# Reading a Helical Face: A Nanobody on an Smr Domain

## The surface under the binder

The target is a bacterial Smr domain-containing protein, and the binder is a nanobody of 121 residues. The nanobody covers a mostly helical surface on which greasy patches lie beside charged side chains. The structures and effects described here are all computed expectations from a prediction model, not measurements, and real binding may differ.

Target sequence: MKPNIISIDLHIEKIAKGYRSFAPADSLIYQLELFERTLQSNRFNKGKKIDFVHGSGKGTLRTELIKMLQQKFPGFIYEDAPFATYGYQGALRVTIR

Starting nanobody sequence: QVQLVESGGRLVQTGGSLRLSCAASGDTSRIRSMGWFRQAPGKEREFVAAILLLLGTTYYADSVAGRFTISRDNAKNTVALQMNSLKPEDTAIYYCAARVYRDGNTFTYYWGQGTQVTVSS

Structure prediction before any mutation:
């Protein structure tokens, strides 16, 4: 069976209508809310891999995603998703455990 | 349709501690996160801290990280902001905020009335 790795783009312009009016904190909180809900709604899909595209800017979003995984989903495995597909630290691959 | 009632603001001395509280009522089922913003005289309102209500994930502005702690009462739609090591720069009106999802792609803030925190030397 071919692995179905779902890719979810967390760039604010992909997930939020009206994003141009967001302050940076608004954008980050919105992105974290989507990330949290996505992981929680998939928590029983053991072995599922999801790629979360966060971009390669200052790394603020990536840092907060990892903090949440460590604090709220400690059994989940995470790694940087393939460089060839997303670039250096452009996406985070999470495995539901 | 969400009402927020905050309390706890007062005068404290530098280095002191203070706890703010905010209770949400009304149509609270669509609140996804709650938080605190502050506004000093002549400045724009700025973000302080947020807590995501699904799992209690927290996020802090750099200026307060390590000194302030946001928390939620598990039995109620009440959040608190524990403020330690207070500085004169923390002087502001502190506003409780609730982020309410209007659909899958947008949110609206509801705001409390504000509570004054004054930190003296």

Numbering runs sequentially along each chain, so it does not follow an antibody numbering scheme.

The target's helical stretch from Ala25 to Gln40 forms the center of the site. It offers Ala25, Leu28, Ile29 and Leu32 as greasy ground, Asp26, Glu33 and Glu36 as acids, and Arg37 as a base. Glu64, Met68 and Lys72 come from elsewhere in the target's helices, and Phe22 and Phe73 from its loops. In the starting nanobody, CDR2 leucines 52, 54 and 55 lay along this surface. CDR3 added Arg99, which formed salt bridges with the target's Asp26 and Glu33, and Phe107, which rested on Phe22, Asp26 and Tyr30. This starting nanobody was the first reference.

## CDR1 beside Glu33, and the CDR3 tip

The first design carried the swap S33P. In the reference, the binder's Ser33, in CDR1, hydrogen-bonded to the target's Glu33. The proline design strongly underperformed the reference in silico, and the model could not place the new residue with confidence. Proline's side chain has no polar group with which to replace serine's hydrogen bond, which may be part of the reason. The reference was unchanged.

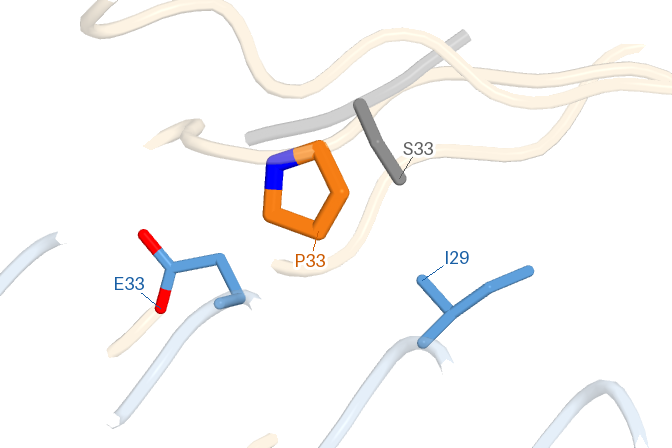
Binder swap S33P near target residues Ile29 and Glu33, with the old side chain in gray, the new one in orange and the target in blue. Here and below, any dashes link polar atoms that lie close in one sampled model; some don't hold up in repeat predictions, and the text doesn't count them.

The next design paired two swaps, S33T/N105D. Ser33 held the same hydrogen bond to Glu33, while Asn105, in CDR3, used its backbone to hydrogen-bond with the target's Lys17 and Tyr30. The pair outperformed the reference in silico. Thr33 kept the bond to Glu33 and also touched Ile29, which suits threonine's extra methyl group. Asp105 lost the backbone bonds and rested on Tyr30. Because the swaps came together, the gain cannot be assigned to either one. Both were carried into the new reference.

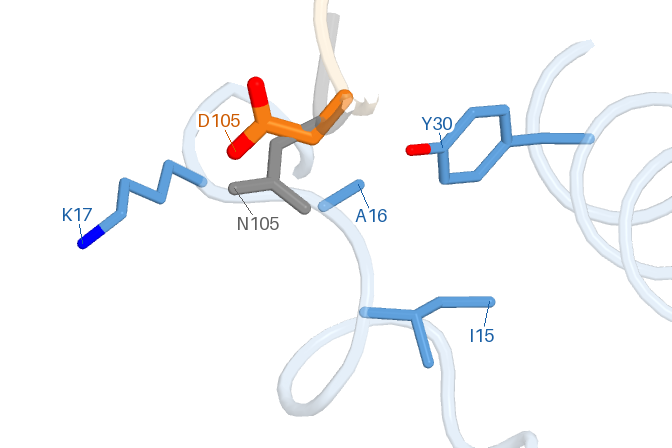
Binder swap N105D near target residues Ile15, Ala16, Lys17 and Tyr30.

## The CDR3 loop over Asp26 and Tyr30

D103G changed a CDR3 residue that had no steady contact with the target. It was expected to hurt binding. Gly103 made no contact either, but the binder's Arg99 lost its salt bridge with Asp26 and hydrogen-bonded to that residue's backbone instead. Glycine is the most flexible residue, so the swap may have acted indirectly, by loosening the loop. The reference stayed as it was.

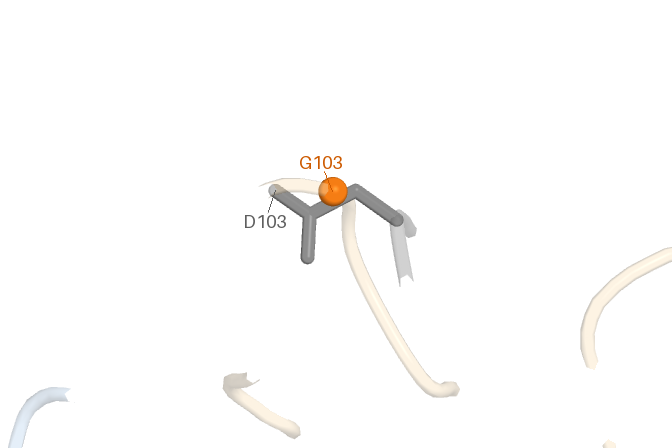
Binder swap D103G, with no target residue close enough to be drawn.

F107Y came next, adding a hydroxyl to an aromatic ring in CDR3. Phe107 had been packed against the target's Phe22 and Asp26. This design was predicted to be a weaker binder than the reference. Tyr107 shifted to Tyr30 and gained a hydrogen bond to Glu33, but Thr33 lost its own bond to that same glutamate. The polar hydroxyl seems to have bought one contact at the price of others, and Phe107 was retained.

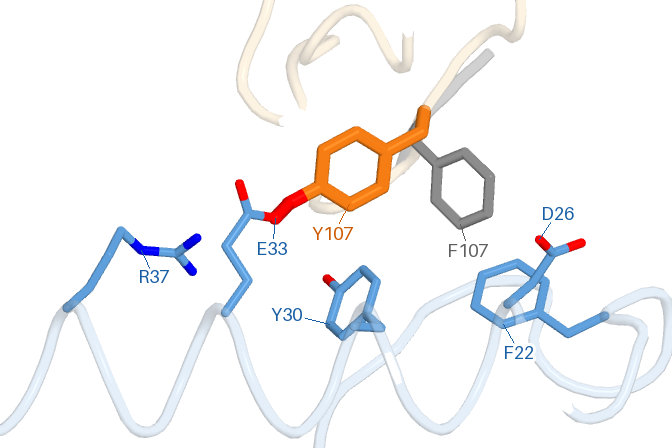
Binder swap F107Y near target residues Phe22, Asp26, Tyr30, Glu33 and Arg37.

## The CDR2 ridge along the helix

A50L/L54T altered two CDR2 positions at once. Ala50 sat against the target's Ile29, and Leu54 covered Glu36, Arg37 and Gln40. The design fell far behind the reference in silico, with neither new side chain confidently placed. Leucine may be too bulky where alanine fitted, and threonine offers less greasy surface than leucine, but the pair does not show which swap mattered. Neither was kept.

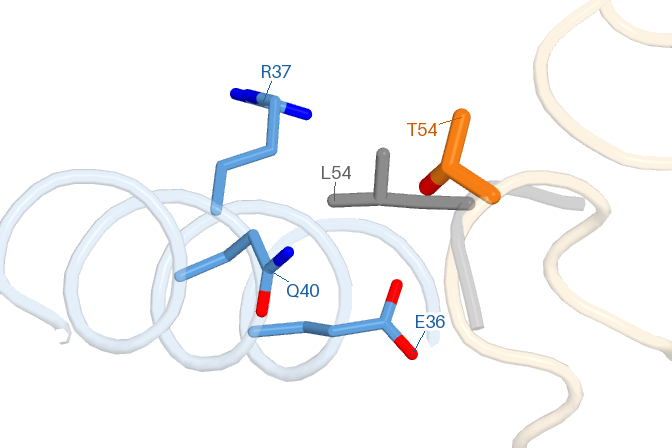
Binder swap L54T, laid onto the earlier design's pose, near target residues Glu36, Arg37 and Gln40.

## Tyr30 and Glu33, reached from two loops

Y101M replaced a CDR3 tyrosine that packed against the target's Tyr30 and Glu33 and hydrogen-bonded to Glu33. The swap was expected to hurt. Met101 still touched Tyr30 but, having no hydroxyl, could not keep the hydrogen bond. Arg99 also lost its salt bridge with Asp26, and Leu55 its packing on Lys72. Tyr101 remained in the reference.

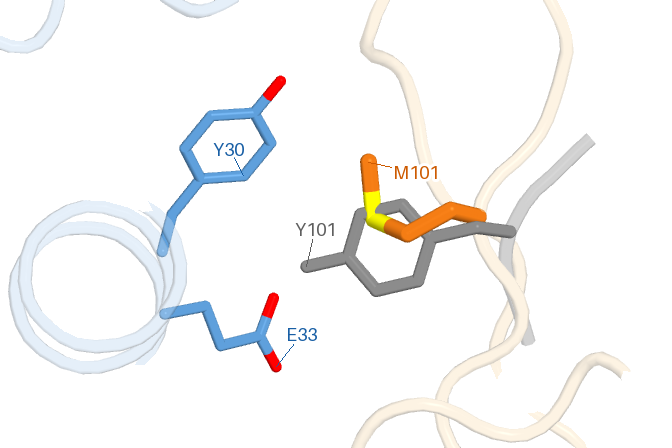
Binder swap Y101M near target residues Tyr30 and Glu33.

With T33R, the design returned to CDR1, where Thr33 touched Ile29 and hydrogen-bonded to Glu33. The arginine version was predicted to be a much weaker binder, and its new side chain had no reliable position. Opposite charge alone might have favored arginine near a glutamate, so its much greater size is a plausible obstacle. Thr33 stayed.

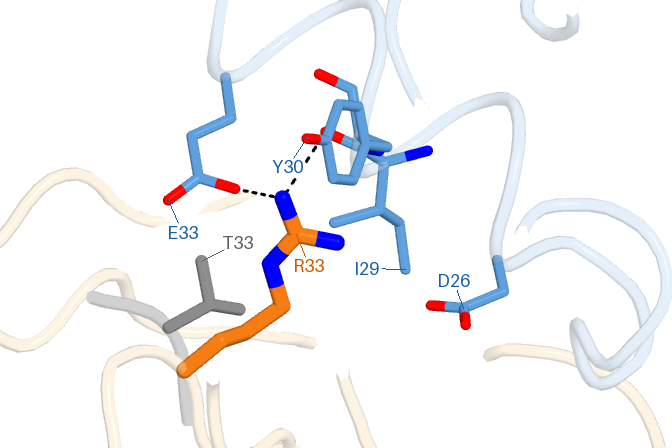
Binder swap T33R near target residues Asp26, Ile29, Tyr30 and Glu33.

## The Lys72 corner and the Arg99 anchor

L55M/D105F joined a CDR2 swap to a CDR3 one. Leu55 packed on the target's Glu36, Gln40, Lys72 and Phe73, with a backbone hydrogen bond to Lys72, while Asp105 rested on Tyr30. Together the swaps were expected to hurt badly. Met55 kept most of its contacts, losing only the packing on Lys72, whereas Phe105 made just glancing contact with Ile15, Ala16, Lys17 and Tyr30. A large greasy ring may suit that spot poorly, though the pairing leaves this open. The reference did not change.

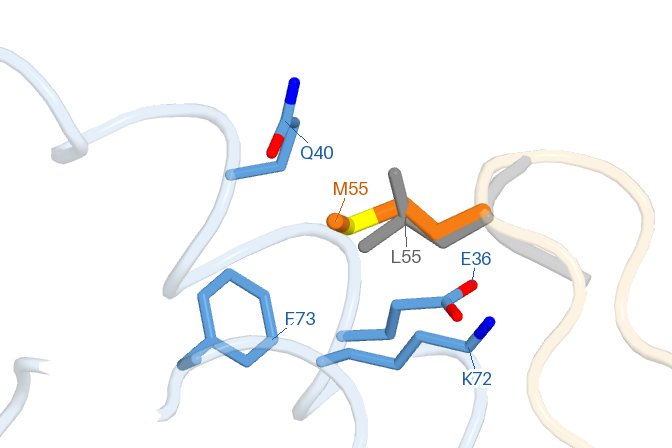
Binder swap L55M near target residues Glu36, Gln40, Lys72 and Phe73.

R99G tested the CDR3 arginine on its own. Arg99 formed salt bridges with the target's Asp26 and Glu33 and packed on Ile29. Without it, the design underperformed by a wide margin in silico. Gly99 only grazed Tyr30, and Thr33 lost its hydrogen bond to Glu33. Removing a positive charge that had faced two acids is the likely reason. Arg99 was kept.

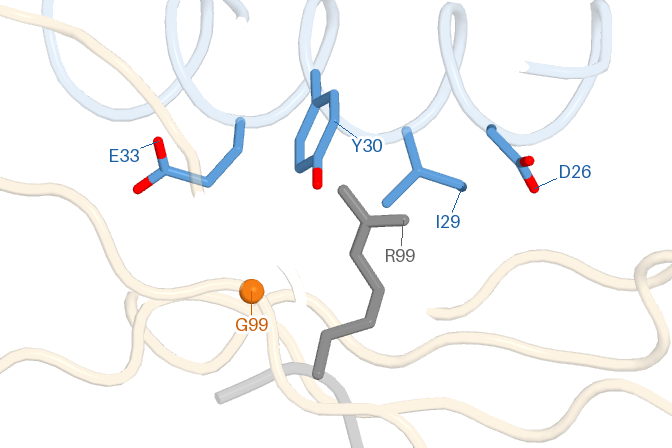
Binder swap R99G near target residues Asp26, Ile29, Tyr30 and Glu33.

## Arg37 and the aromatic pocket

R32I/F107Y combined CDR1 and CDR3 swaps. Arg32 lay close to the target's Arg37, a pairing of like charges, and Phe107 packed on Phe22 and Asp26. The design was expected to be a far weaker binder, and neither new residue was confidently placed. Removing the charge clash did not rescue a design that also carried Tyr107, a swap already predicted to hurt by itself. Both original residues stayed.

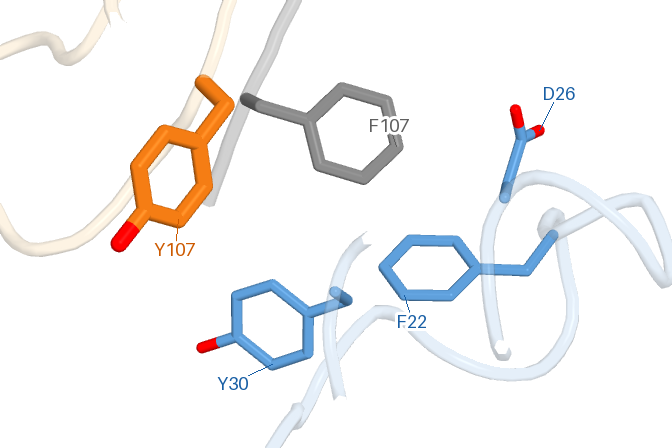
Binder swap F107Y, laid onto the earlier design's pose, near target residues Phe22, Asp26 and Tyr30.

## Back along CDR2

L55D/Y59F changed two CDR2 residues. Leu55 covered Glu36, Gln40, Lys72 and Phe73, and Tyr59 packed on Leu28, Leu32 and Glu64. In silico, the pair was much worse than the reference, with no dependable placement for either new side chain. An aspartate at 55 would put a negative charge near Glu36 and give up greasy surface, a plausible cause, but the contribution of Phe59 cannot be separated. Neither swap was adopted.

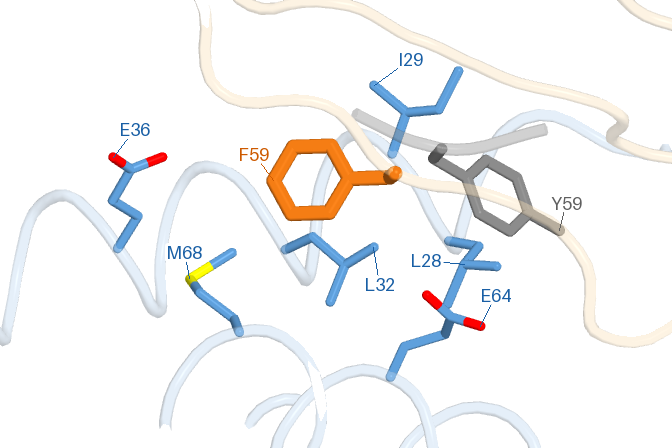
Binder swap Y59F near target residues Leu28, Ile29, Leu32, Glu36, Glu64 and Met68.

## The CDR3 stem against Ile29

Y101G/T108F removed one CDR3 aromatic and introduced another. Tyr101 had packed on Tyr30 and Glu33 and hydrogen-bonded to Glu33, while Thr108 had no steady contact. The design outperformed the reference by a large margin in silico. Gly101 touched nothing, but Phe108 packed on Ile29, and Phe107 reached Ile29 as well. Arg99 gave up its salt bridge with Asp26 while keeping the one with Glu33. More aromatic surface on a greasy residue may explain the gain, though the two swaps were not tested apart. Both entered the new reference.

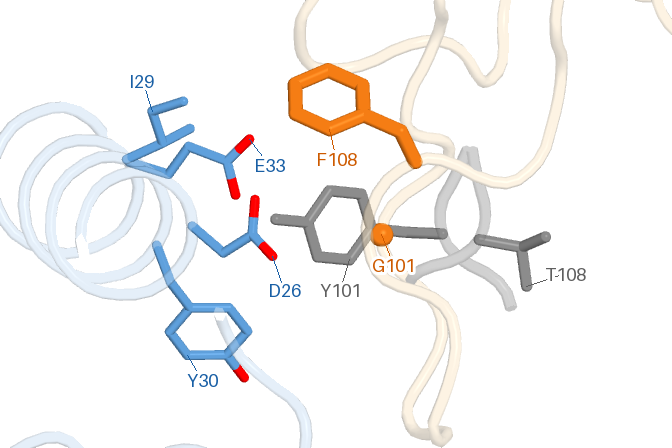
Binder swaps Y101G and T108F near target residues Asp26, Ile29, Tyr30 and Glu33.

Y109K followed, at a CDR3 position that had no steady target contact in this reference. It was expected to help. Lys109 made no steady contact either, and the only changes were small ones elsewhere: Tyr59 gained packing on Leu32, and Arg99 lost its packing on Tyr30. The contacts do not really account for the improvement. Lys109 was carried forward in the new reference.

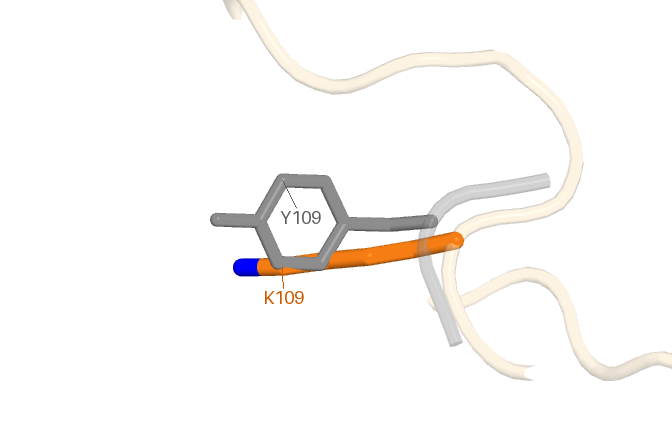
Binder swap Y109K, with no target residue close enough to be drawn.

## CDR1 and CDR3 together

R32Y/F108L changed Arg32, still near the like-charged Arg37, and Phe108, which packed on Ile29. The design was predicted to bind far more weakly. Tyr32 packed on Glu33 and Arg37, and Lys109 formed a salt bridge with Asp26, yet Leu108 had no steady contact and Phe107 lost Ile29. Losing aromatic cover over Ile29 may have outweighed those gains, although the swaps were not separated. The reference held.

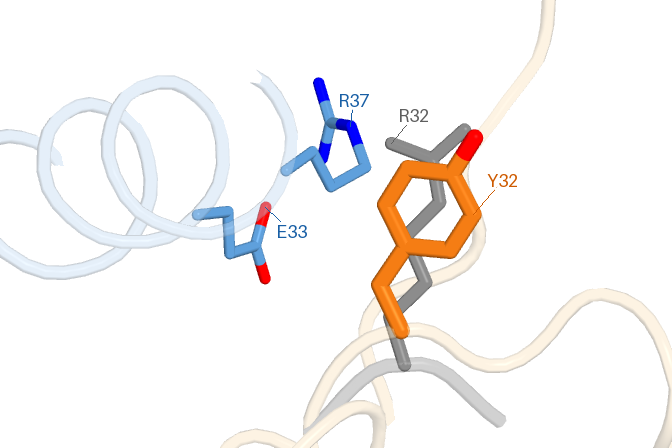
Binder swap R32Y near target residues Glu33 and Arg37.

L55S/F108I trimmed two greasy side chains. Leu55 packed on Glu36, Gln40 and Phe73, with its backbone bonded to Lys72, and Phe108 lay on Ile29. This design too fell far short of the reference in silico, and neither replacement was confidently positioned. Serine is smaller and more polar than leucine, and isoleucine lacks an aromatic ring. Either loss could have contributed. Both swaps were dropped.

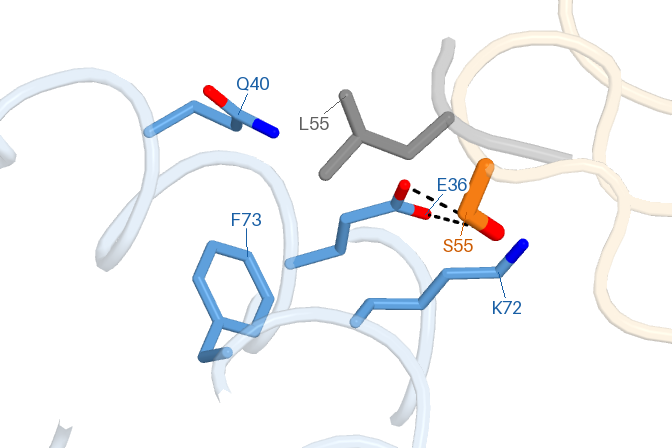
Binder swap L55S near target residues Glu36, Gln40, Lys72 and Phe73.

M34V/F107R paired a CDR1 residue without steady target contact with Phe107, which now packed on Phe22, Asp26, Ile29 and Tyr30. The combination was expected to hurt severely. Val34 still made no contact, while Arg107 kept only Phe22, and Arg99 ended up near the like-charged Arg37. Exchanging a greasy ring for a charged chain probably cost the packing, though M34V was not tested alone. The reference was left unchanged.

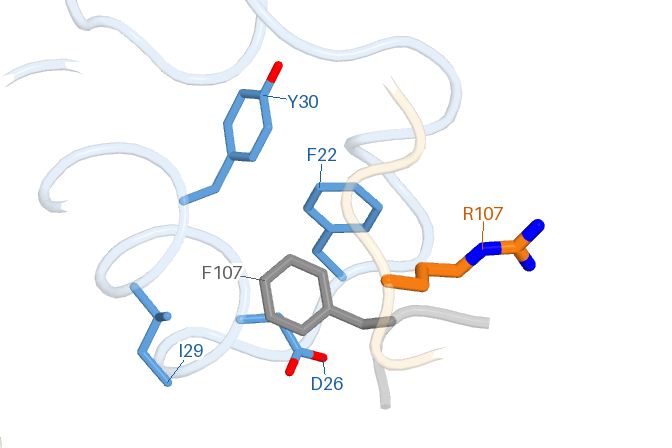
Binder swap F107R near target residues Phe22, Asp26, Ile29 and Tyr30.

## The complex as a whole

The best design overall was the one completed by Y109K. It carries S33T, N105D, Y101G, T108F and Y109K, and is predicted to be a much stronger binder than the starting nanobody.

Final nanobody sequence: QVQLVESGGRLVQTGGSLRLSCAASGDTSRIRTMGWFRQAPGKEREFVAAILLLLGTTYYADSVAGRFTISRDNAKNTVALQMNSLKPEDTAIYYCAARVGRDGDTFFKYWGQGTQVTVSS

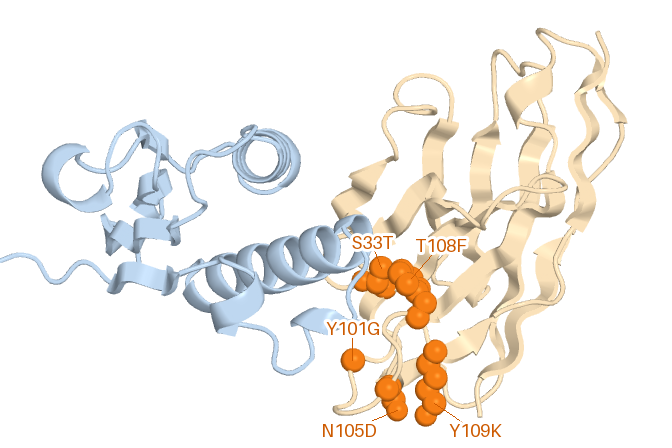
The whole final complex, with the target in pale blue, the binder in pale orange and the side chains that differ from the start as orange spheres.

## What this surface wants from a binder

The predictions favor a greasy, partly aromatic binder face with a few well-placed polar groups. At binder position 99, they favor a positively charged arginine: its salt bridge with the target's Glu33 persists in the final design, and glycine was predicted to be far worse. Position 33 appears to want a small hydroxyl side chain that can bond to Glu33, with proline and arginine both best avoided.

Position 107 favors phenylalanine against Phe22, Asp26, Ile29 and Tyr30. Tyrosine was expected to hurt there even alone, and arginine failed alongside another swap. Phenylalanine at 108 looks useful over Ile29, but its gain arrived with Y101G, and leucine and isoleucine were tried only in pairs.

In CDR2, keeping Ala50, Leu54, Leu55 and Tyr59 is the safer course, since every design that altered them was predicted to be much worse, though never through a single swap. Arg32 sits uneasily near Arg37, yet neither design that replaced it did well, and both carried a second change. Lastly, positions 103 and 109 show that residues without steady contacts can still shift the prediction, so they deserve testing one at a time.